# Editing a nanobody against a Roadblock/LAMTOR2 domain protein

The target is a Roadblock/LAMTOR2 domain-containing protein from the archaeal order Methanomicrobiales. The site centers on a strand running from Leu8 to Gly13 and a neighboring helix carrying Ala17, Thr20 and Ile21.

Target sequence: MLPDGVSLGRLQGPLAALATISPRFTGAVRIDGSGGTGFVLVQGGNPYAAVYQATGENLVLNGDEAYRYLLDRPSLDYELIAYTSEETGAARAVSEEIGCLMSGDGAGPAASAGSLSAGCLEHIARQPGVIAVSVFHEGFALQSLGSADFEQVAAVAEDLLRAGTRITGDMDMGDLSQVILETPVGKLIIAPYRDLSVCVLAKPGANLGLIRLSIRGMQDQAP

Starting nanobody: EVQLLESGGGLVQAGDSLRLSCAASGRTSSITRVGWFRQAPGKEREFVAAIILSVDLLYYADSVKGRFTISRDNAKNTVYLQMNSLKPEDTAIYYCAADVSEELGLKYSPGEYDYWGQGTQVTVSS

Backbone model:
Amino acid sequence: MLPDGVSLGRLQGPLAALATISPRFTGAVRIDGSGGTGFVLVQGGNPYAAVYQATGENLVLNGDEAYRYLLDRPSLDYELIAYTSEETGAARAVSEEIGCLMSGDGAGPAASAGSLSAGCLEHIARQPGVIAVSVFHEGFALQSLGSADFEQVAAVAEDLLRAGTRITGDMDMGDLSQVILETPVGKLIIAPYRDLSVCVLAKPGANLGLIRLSIRGMQDQAP
Amino acid sequence: EVQLLESGGGLVQAGDSLRLSCAASGRTSSITRVGWFRQAPGKEREFVAAIILSVDLLYYADSVKGRFTISRDNAKNTVYLQMNSLKPEDTAIYYCAADVSEELGLKYSPGEYDYWGQGTQVTVSS
């Protein structure tokens, strides 16, 4: 469920006009007119998720297809909803769960290597059920939080990421986002971040959705 | 200079419709936005609706959402406010205002508008 946010007003006109009137807008464009319903999520002027369903149609457009369709409308009825950075994070999590994220080809550049936020690691470590989190480069832990030592598994974790990247590349599945190992005694989440690797150890009952959101938040912080 | 003249006000009953007109004259090519504001007795002037002319973008106050529609006729240099499903709370003097600045962001405050009409009274009886 998307955050409530703060309404900036109800607008009517071409979606492209938003870039002119609020070039750094962050929040939701909520579309609710006679022609259909949907939304576009925007961060710093950059759309990153979209959904649209025309009235009377069963097919729901998602992601880039939804955004392009909406951009081509000569006029839309919509409401601008401003989001805080926390609300933006929640909205991204919802967008991942429902599969409406855009490809990111129009997003800002990829995060630069070596840019590591201590706050991001602490945020991951605070998620319910997280035992430890660590960041690696070439098999060496650069920073670790929590009650476990990842040194012994760092090289193996990076090998798993390499194998996963090979598999997703060979199958033309796009960039690998995470590798998840789930056992009766725990969960291990391994994710790439530019030339770094992040590893999270969690209890069996931990909420993977929240942990994955926190990792994705770190991966998205680069610009 | 820009001159604005509102018309179309009157006395109507709750649930009725009314259309206001804002005719612009003078240096109308300098106008980037036309807005409607209203002032009820004892209250401050509040934003109702606006149109940003260059991008054909309309925006509204929450209190009139879905009931009021702003439109324009470029040949007559006139902007309209169609008011449907009128309520006693809509009773006010309605003013149109013109913005001649180059800034195209959303503008809600009366101080952001450069030229004003004299106003037209709308009274909605229960």

Numbering is sequential along each chain, without an antibody numbering scheme. All structures and outcomes here are model predictions, untested by experiment.

The starting nanobody is the first lead. It meets the site with CDR2 (including positions 52–59), adjacent framework residues and CDR3 (including 102–112). Every edit is to the nanobody.

## Round 1: V55T+Y108N

The binder's Val55 rests against target Ala17 and Thr20, while Tyr108 hydrogen-bonds to the target's Leu8 backbone. The variant ranks far worse, with no reliable pose. Threonine puts a hydroxyl in a nonpolar contact and asparagine may not reach the strand; either could be responsible.

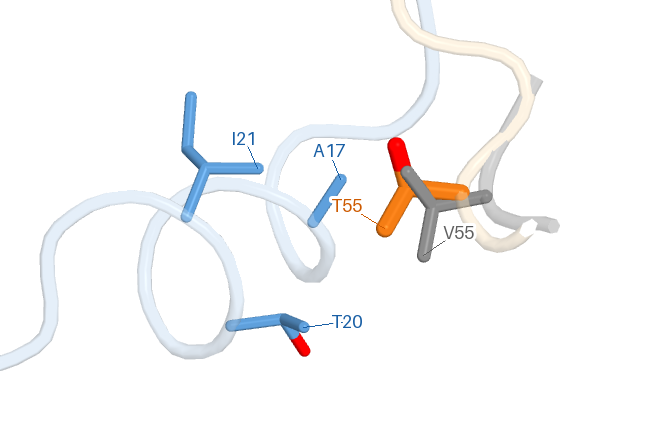
V55T overlaid on the earlier pose near Ala17, Thr20 and Ile21, with the old side chain gray, the new one orange and target residues blue. In every panel, a dashed line is a polar contact in that particular model; the description keeps to bonds found in a majority of the models.

## Round 2: G105N+Y108W

Binder Gly105 only grazes target Ile21, and Tyr108 bonds to the Leu8 backbone. This pair is predicted to diminish binding sharply, and the docking becomes uncertain. Tryptophan stays aromatic but lacks tyrosine's hydroxyl, which may matter.

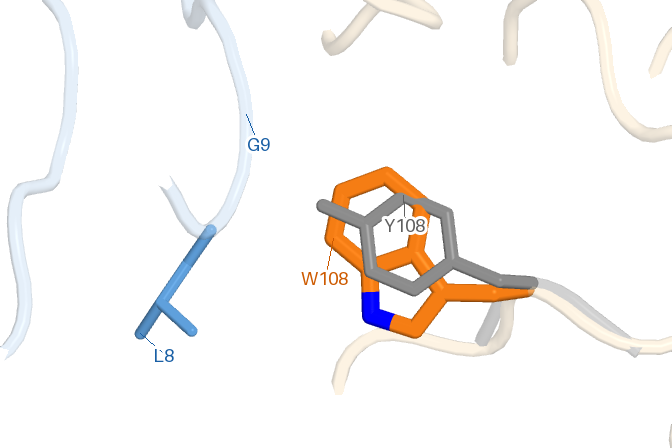
Y108W overlaid on the earlier pose beside target Leu8 and Gly9.

## Round 3: L58V+G105A+Y108D

Binder Leu58 pairs backbone to backbone with target Gln12 and also leans on it. Gly105 (near Ile21) and Tyr108 (bonded to Leu8) change too. The result ranks far worse and cannot be placed confidently. Short, charged aspartate is probably a poor substitute for tyrosine, though its effect isn't isolated.

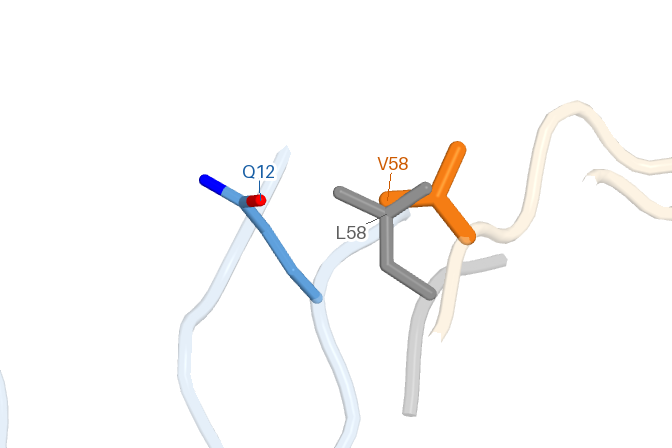
L58V next to target Gln12.

## Round 4: I52M+L57W+G105F

Binder Leu57 nestles among target Leu11, Gly13, Ala17 and Ile21, whereas Ile52 and Gly105 just brush Ile21. Predicted binding drops steeply, and no dependable pose emerges. Tryptophan may overfill the space between strand and helix.

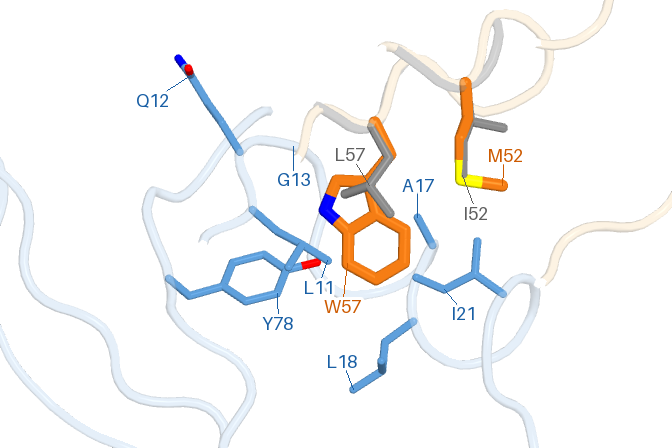
L57W and I52M overlaid on the earlier pose, with target Leu11, Ala17, Ile21 and Tyr78.

## Round 5: L57V+L104V+G105W

Two binder leucines shrink: Leu57, between the target's strand and helix, and Leu104, against Ile21. Gly105, also near Ile21, becomes tryptophan. The design ranks worse, with its placement unresolved. The valines may be too short to maintain the packing.

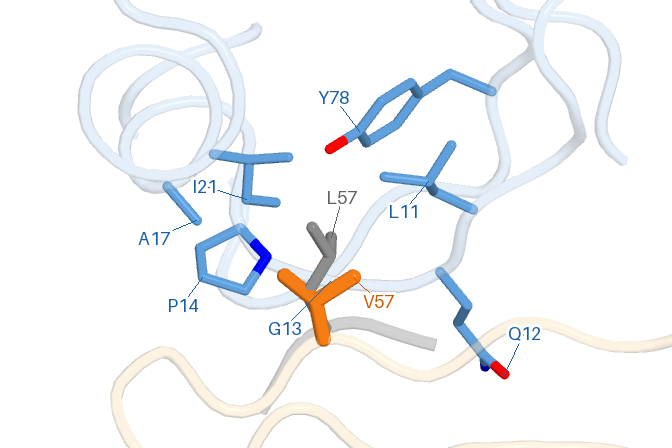
L57V among target Leu11, Gly13, Ala17 and Ile21.

## Round 6: L57F+G105L

Here the edits replace Leu57, in its hydrophobic niche, and Gly105, at the edge of target Ile21. They are predicted to diminish binding greatly, leaving no trustworthy pose. A flat ring may fit the niche less well than leucine's branched tip.

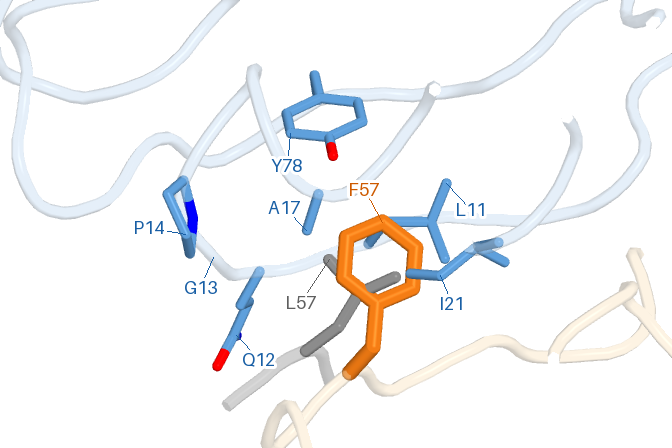
L57F among target Leu11, Gly13, Ala17 and Ile21.

## Round 7: D56S+L57F+Y108S

Binder Asp56 skims target Gln12, Gly13 and Pro14. It changes along with the tucked-in Leu57 and the strand-bonded Tyr108. This variant ranks far worse, and its orientation is unclear. Disturbing both the Leu57 packing and the Leu8 hydrogen bond could explain that.

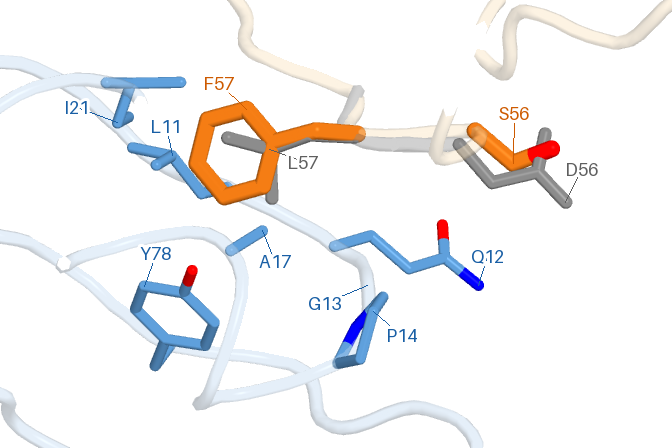
L57F and D56S overlaid on the earlier pose near target Gln12, Gly13, Pro14 and Ala17.

## Round 8: Y59E+L106W+Y108L

Binder Tyr59 lies against target Leu11, Leu106 touches Leu11 and Ile21, and Tyr108 bonds to Leu8. The combination ranks far worse, without a credible pose. Acid or extra bulk beside Leu11 may be unwelcome, and leucine's side chain cannot hydrogen-bond to Leu8.

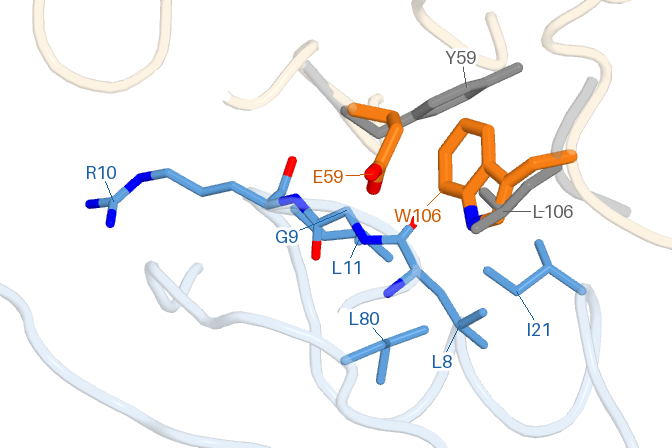
L106W and Y59E overlaid on the earlier pose near target Leu8, Arg10, Leu11 and Ile21.

## Round 9: V55L+G105R

Binder Val55 sits on target Ala17 and Thr20, and Gly105 has marginal contact with Ile21. The pair is predicted to boost binding greatly and becomes the current lead. Leu55 covers the same helix residues, perhaps more fully, while Arg105 still only grazes Ile21. The contacts don't explain so large a gain or show which edit earns it.

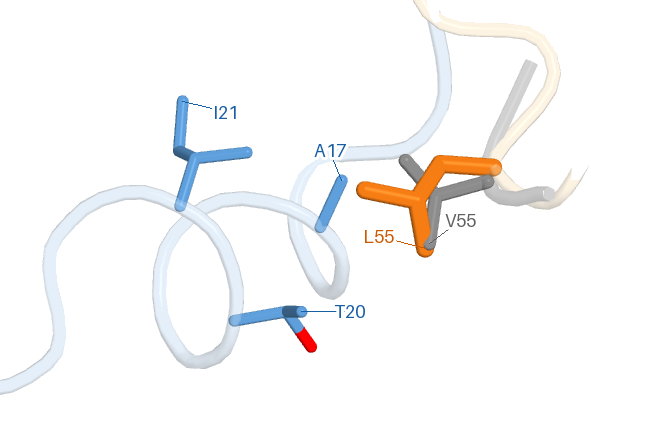
V55L against target Ala17, Thr20 and Ile21.

## Round 10: L57Y+R105W+L106I

Binder Leu57 and Leu106 both contact target Leu11 and Ile21, with Arg105 at the margin. Against the current lead, the variant ranks far worse and has no convincing pose. Another ring at 57 may crowd the niche, though both CDR3 edits are also suspects.

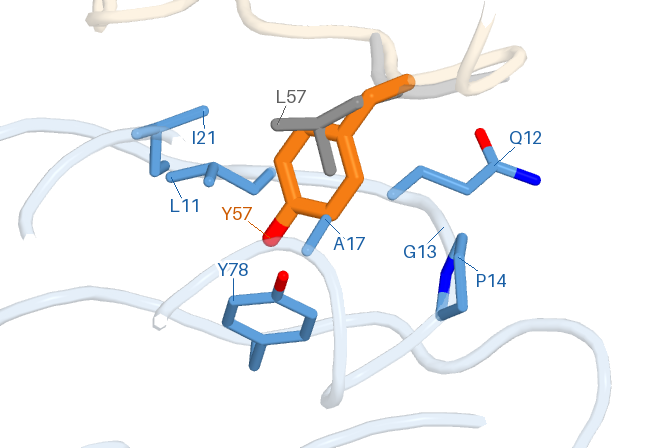
L57Y overlaid on the earlier pose among target Leu11, Gly13, Ala17 and Ile21.

## Round 11: R105T+L106S

Binder Arg105 brushes target Ile21, and Leu106 spans Leu11 and Ile21. Predicted binding falls heavily, with the docking left in doubt. Small, polar serine probably leaves that greasy patch uncovered, and losing arginine may add to the cost.

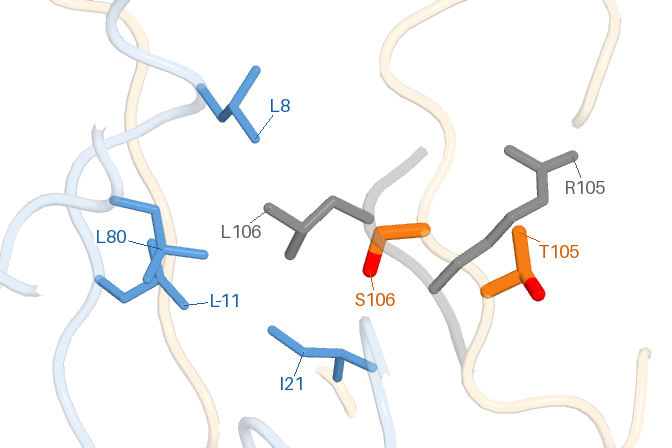
L106S and R105T overlaid on the earlier pose near target Leu8, Leu11 and Ile21.

## Round 12: D56G+L58Q

Binder Asp56 lightly touches target Gln12 through Pro14, and Leu58 both bonds to and lies against Gln12. The design ranks far worse. Gly56 keeps the light contacts and Gln58 the backbone bond, but the packing on Gln12 disappears. That loss, or a loop loosened by glycine, may be the cause.

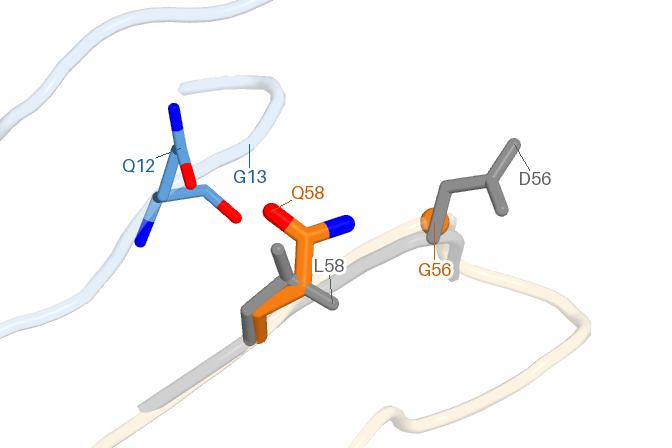
L58Q and D56G beside target Gln12 and Gly13.

## Round 13: L58I+Y59R+L106K

Binder Leu58 pairs with target Gln12, Tyr59 rests on Leu11, and Leu106 covers Leu11 and Ile21. These edits are predicted to diminish binding severely, and no pose is reliable. Burying lysine's charge at 106 is a plausible liability.

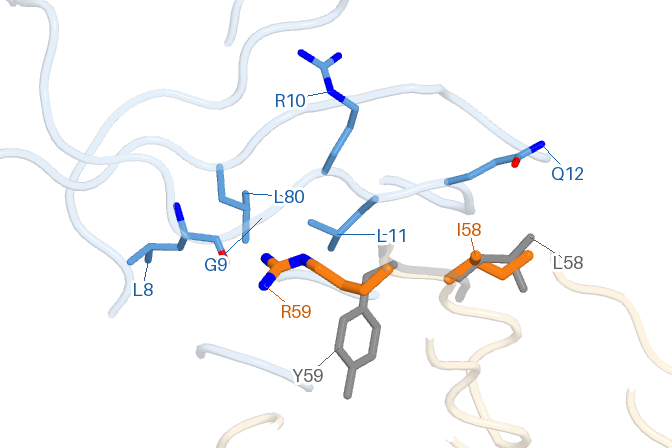
L58I and Y59R overlaid on the earlier pose along target Arg10, Leu11 and Gln12.

## Round 14: L58Y+L106M

The residues replaced are Leu58, partner of target Gln12, and Leu106, on Leu11 and Ile21. The variant ranks far worse. Tyr58 preserves the bond and packing with Gln12, but Met106 holds Leu11 while losing Ile21. This suggests that leucine's shape matters at 106, although Tyr58 isn't cleared.

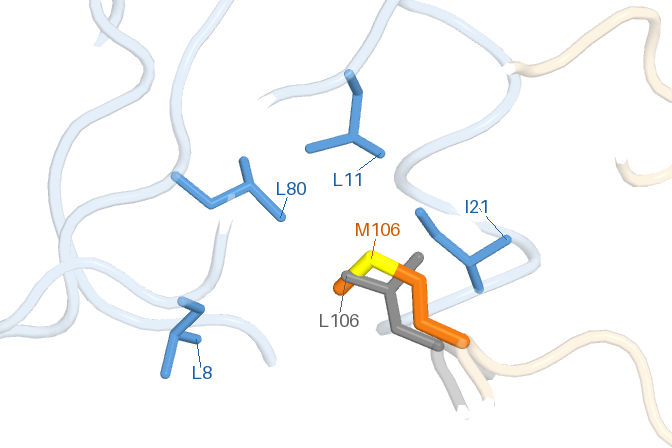
L106M near target Leu8, Leu11 and Ile21.

## Round 15: R33E+E103S

Neither Arg33 in CDR1 nor Glu103 in CDR3 touches the target consistently. The design ranks better and takes over as the current lead. The new residues make no stable contact either, but binder Lys65 no longer holds its charge close to target Arg10. Eased repulsion may help, though the link to these edits is unclear.

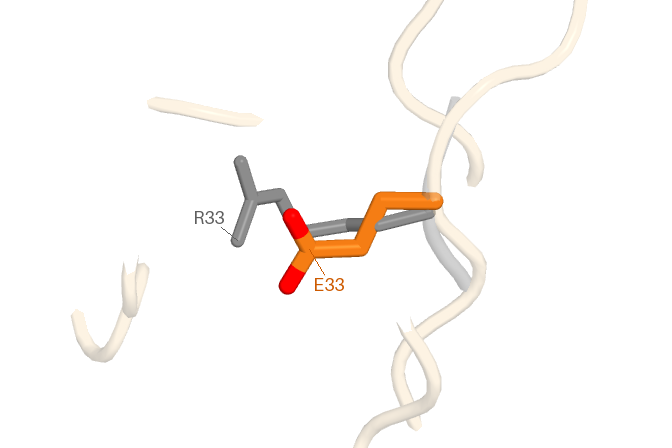
R33E, with no target residue close enough to be drawn.

## Round 16: L58R+Y59K+E112D

Binder Leu58 engages target Gln12, Tyr59 lies on Leu11, and Glu112 has no lasting contact. The trio is predicted to boost binding and is carried forward as the current lead.

Arg58 and Lys59 retain the old contacts, probably using their long aliphatic stems, and Asp112 grazes target Ala155. Elsewhere, binder Leu57 settles against Gly13, Glu102 forms a salt bridge with target Arg166, and Ser103 hydrogen-bonds to target Asp159. The gain may reflect CDR3 engaging this second helical surface, but no single edit can be credited.

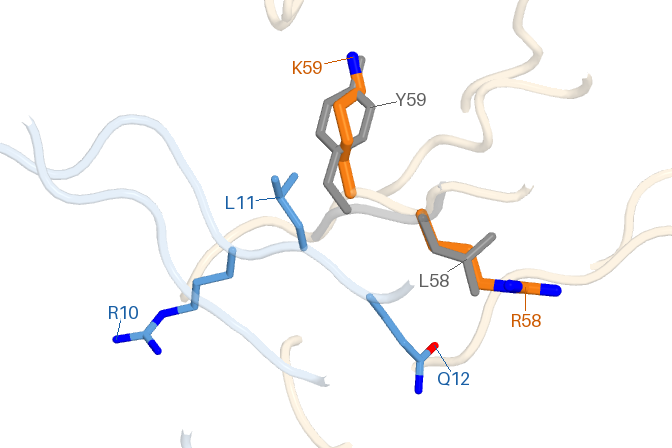
L58R and Y59K along target Arg10, Leu11 and Gln12, with the old binder overlaid on the new pose.

## Round 17: K59T+L104I

In the current lead, Lys59 lies on target Leu11 and Leu104 now rests on Thr20. The variant ranks far worse. Ile104 keeps Thr20, while Thr59 trades Leu11 for a hydrogen bond to the Arg10 backbone. Binder Tyr60 loses its own backbone bond to Arg10, and the Leu57–Gly13 contact and Glu102–Arg166 bridge vanish. The binder seems to shift at more cost than the new bond repays.

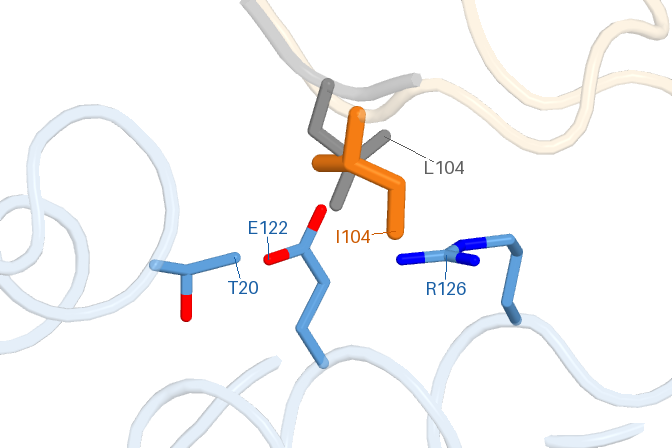
L104I with target Thr20, Glu122 and Arg126, the old binder overlaid on the new pose.

## The final design and what the target favors

The best design comes from round 16 and carries R33E+V55L+L58R+Y59K+E103S+G105R+E112D. It ranks far better than the start, with a confidently predicted interface.

Final nanobody: EVQLLESGGGLVQAGDSLRLSCAASGRTSSITEVGWFRQAPGKEREFVAAIILSLDLRKYADSVKGRFTISRDNAKNTVYLQMNSLKPEDTAIYYCAADVSESLRLKYSPGDYDYWGQGTQVTVSS

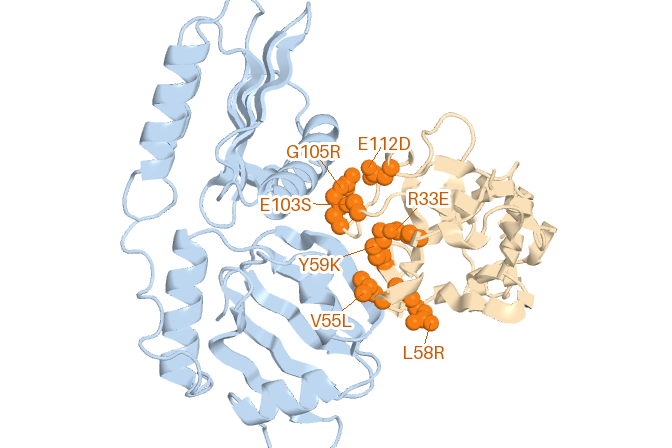
The final complex, with the target pale blue, the binder pale orange and side chains that differ from the start as orange spheres.

The predictions favor leucines over the target's hydrophobic patch. Binder Leu57 sits between strand and helix, Leu106 covers Leu8, Leu11, Ile21 and Phe140, Leu55 lies on Ala17 and Thr20, and Leu104 on Thr20.

Along the strand, they favor backbone pairing of binder positions 58 and 60 with target Gln12 and Arg10, and side chains at 58 and 59 long enough to lie on Gln12 and Leu11. Tyr108 bonds to the Leu8 backbone and touches Phe140.

Around the rim, they favor complementary polar groups. In the final model, binder Asp62 pairs with target Arg10 and Glu102 with Arg166. Ser103 and Arg105 both engage target Asp159, with Arg105 also lying against Ala155 and Glu158.

The predictions argue against rings or a shorter side chain at 57, replacing Leu106 or Tyr108, and giving up the packing at 58 or 59. Because edits always come in groups, these are recurring patterns rather than isolated effects.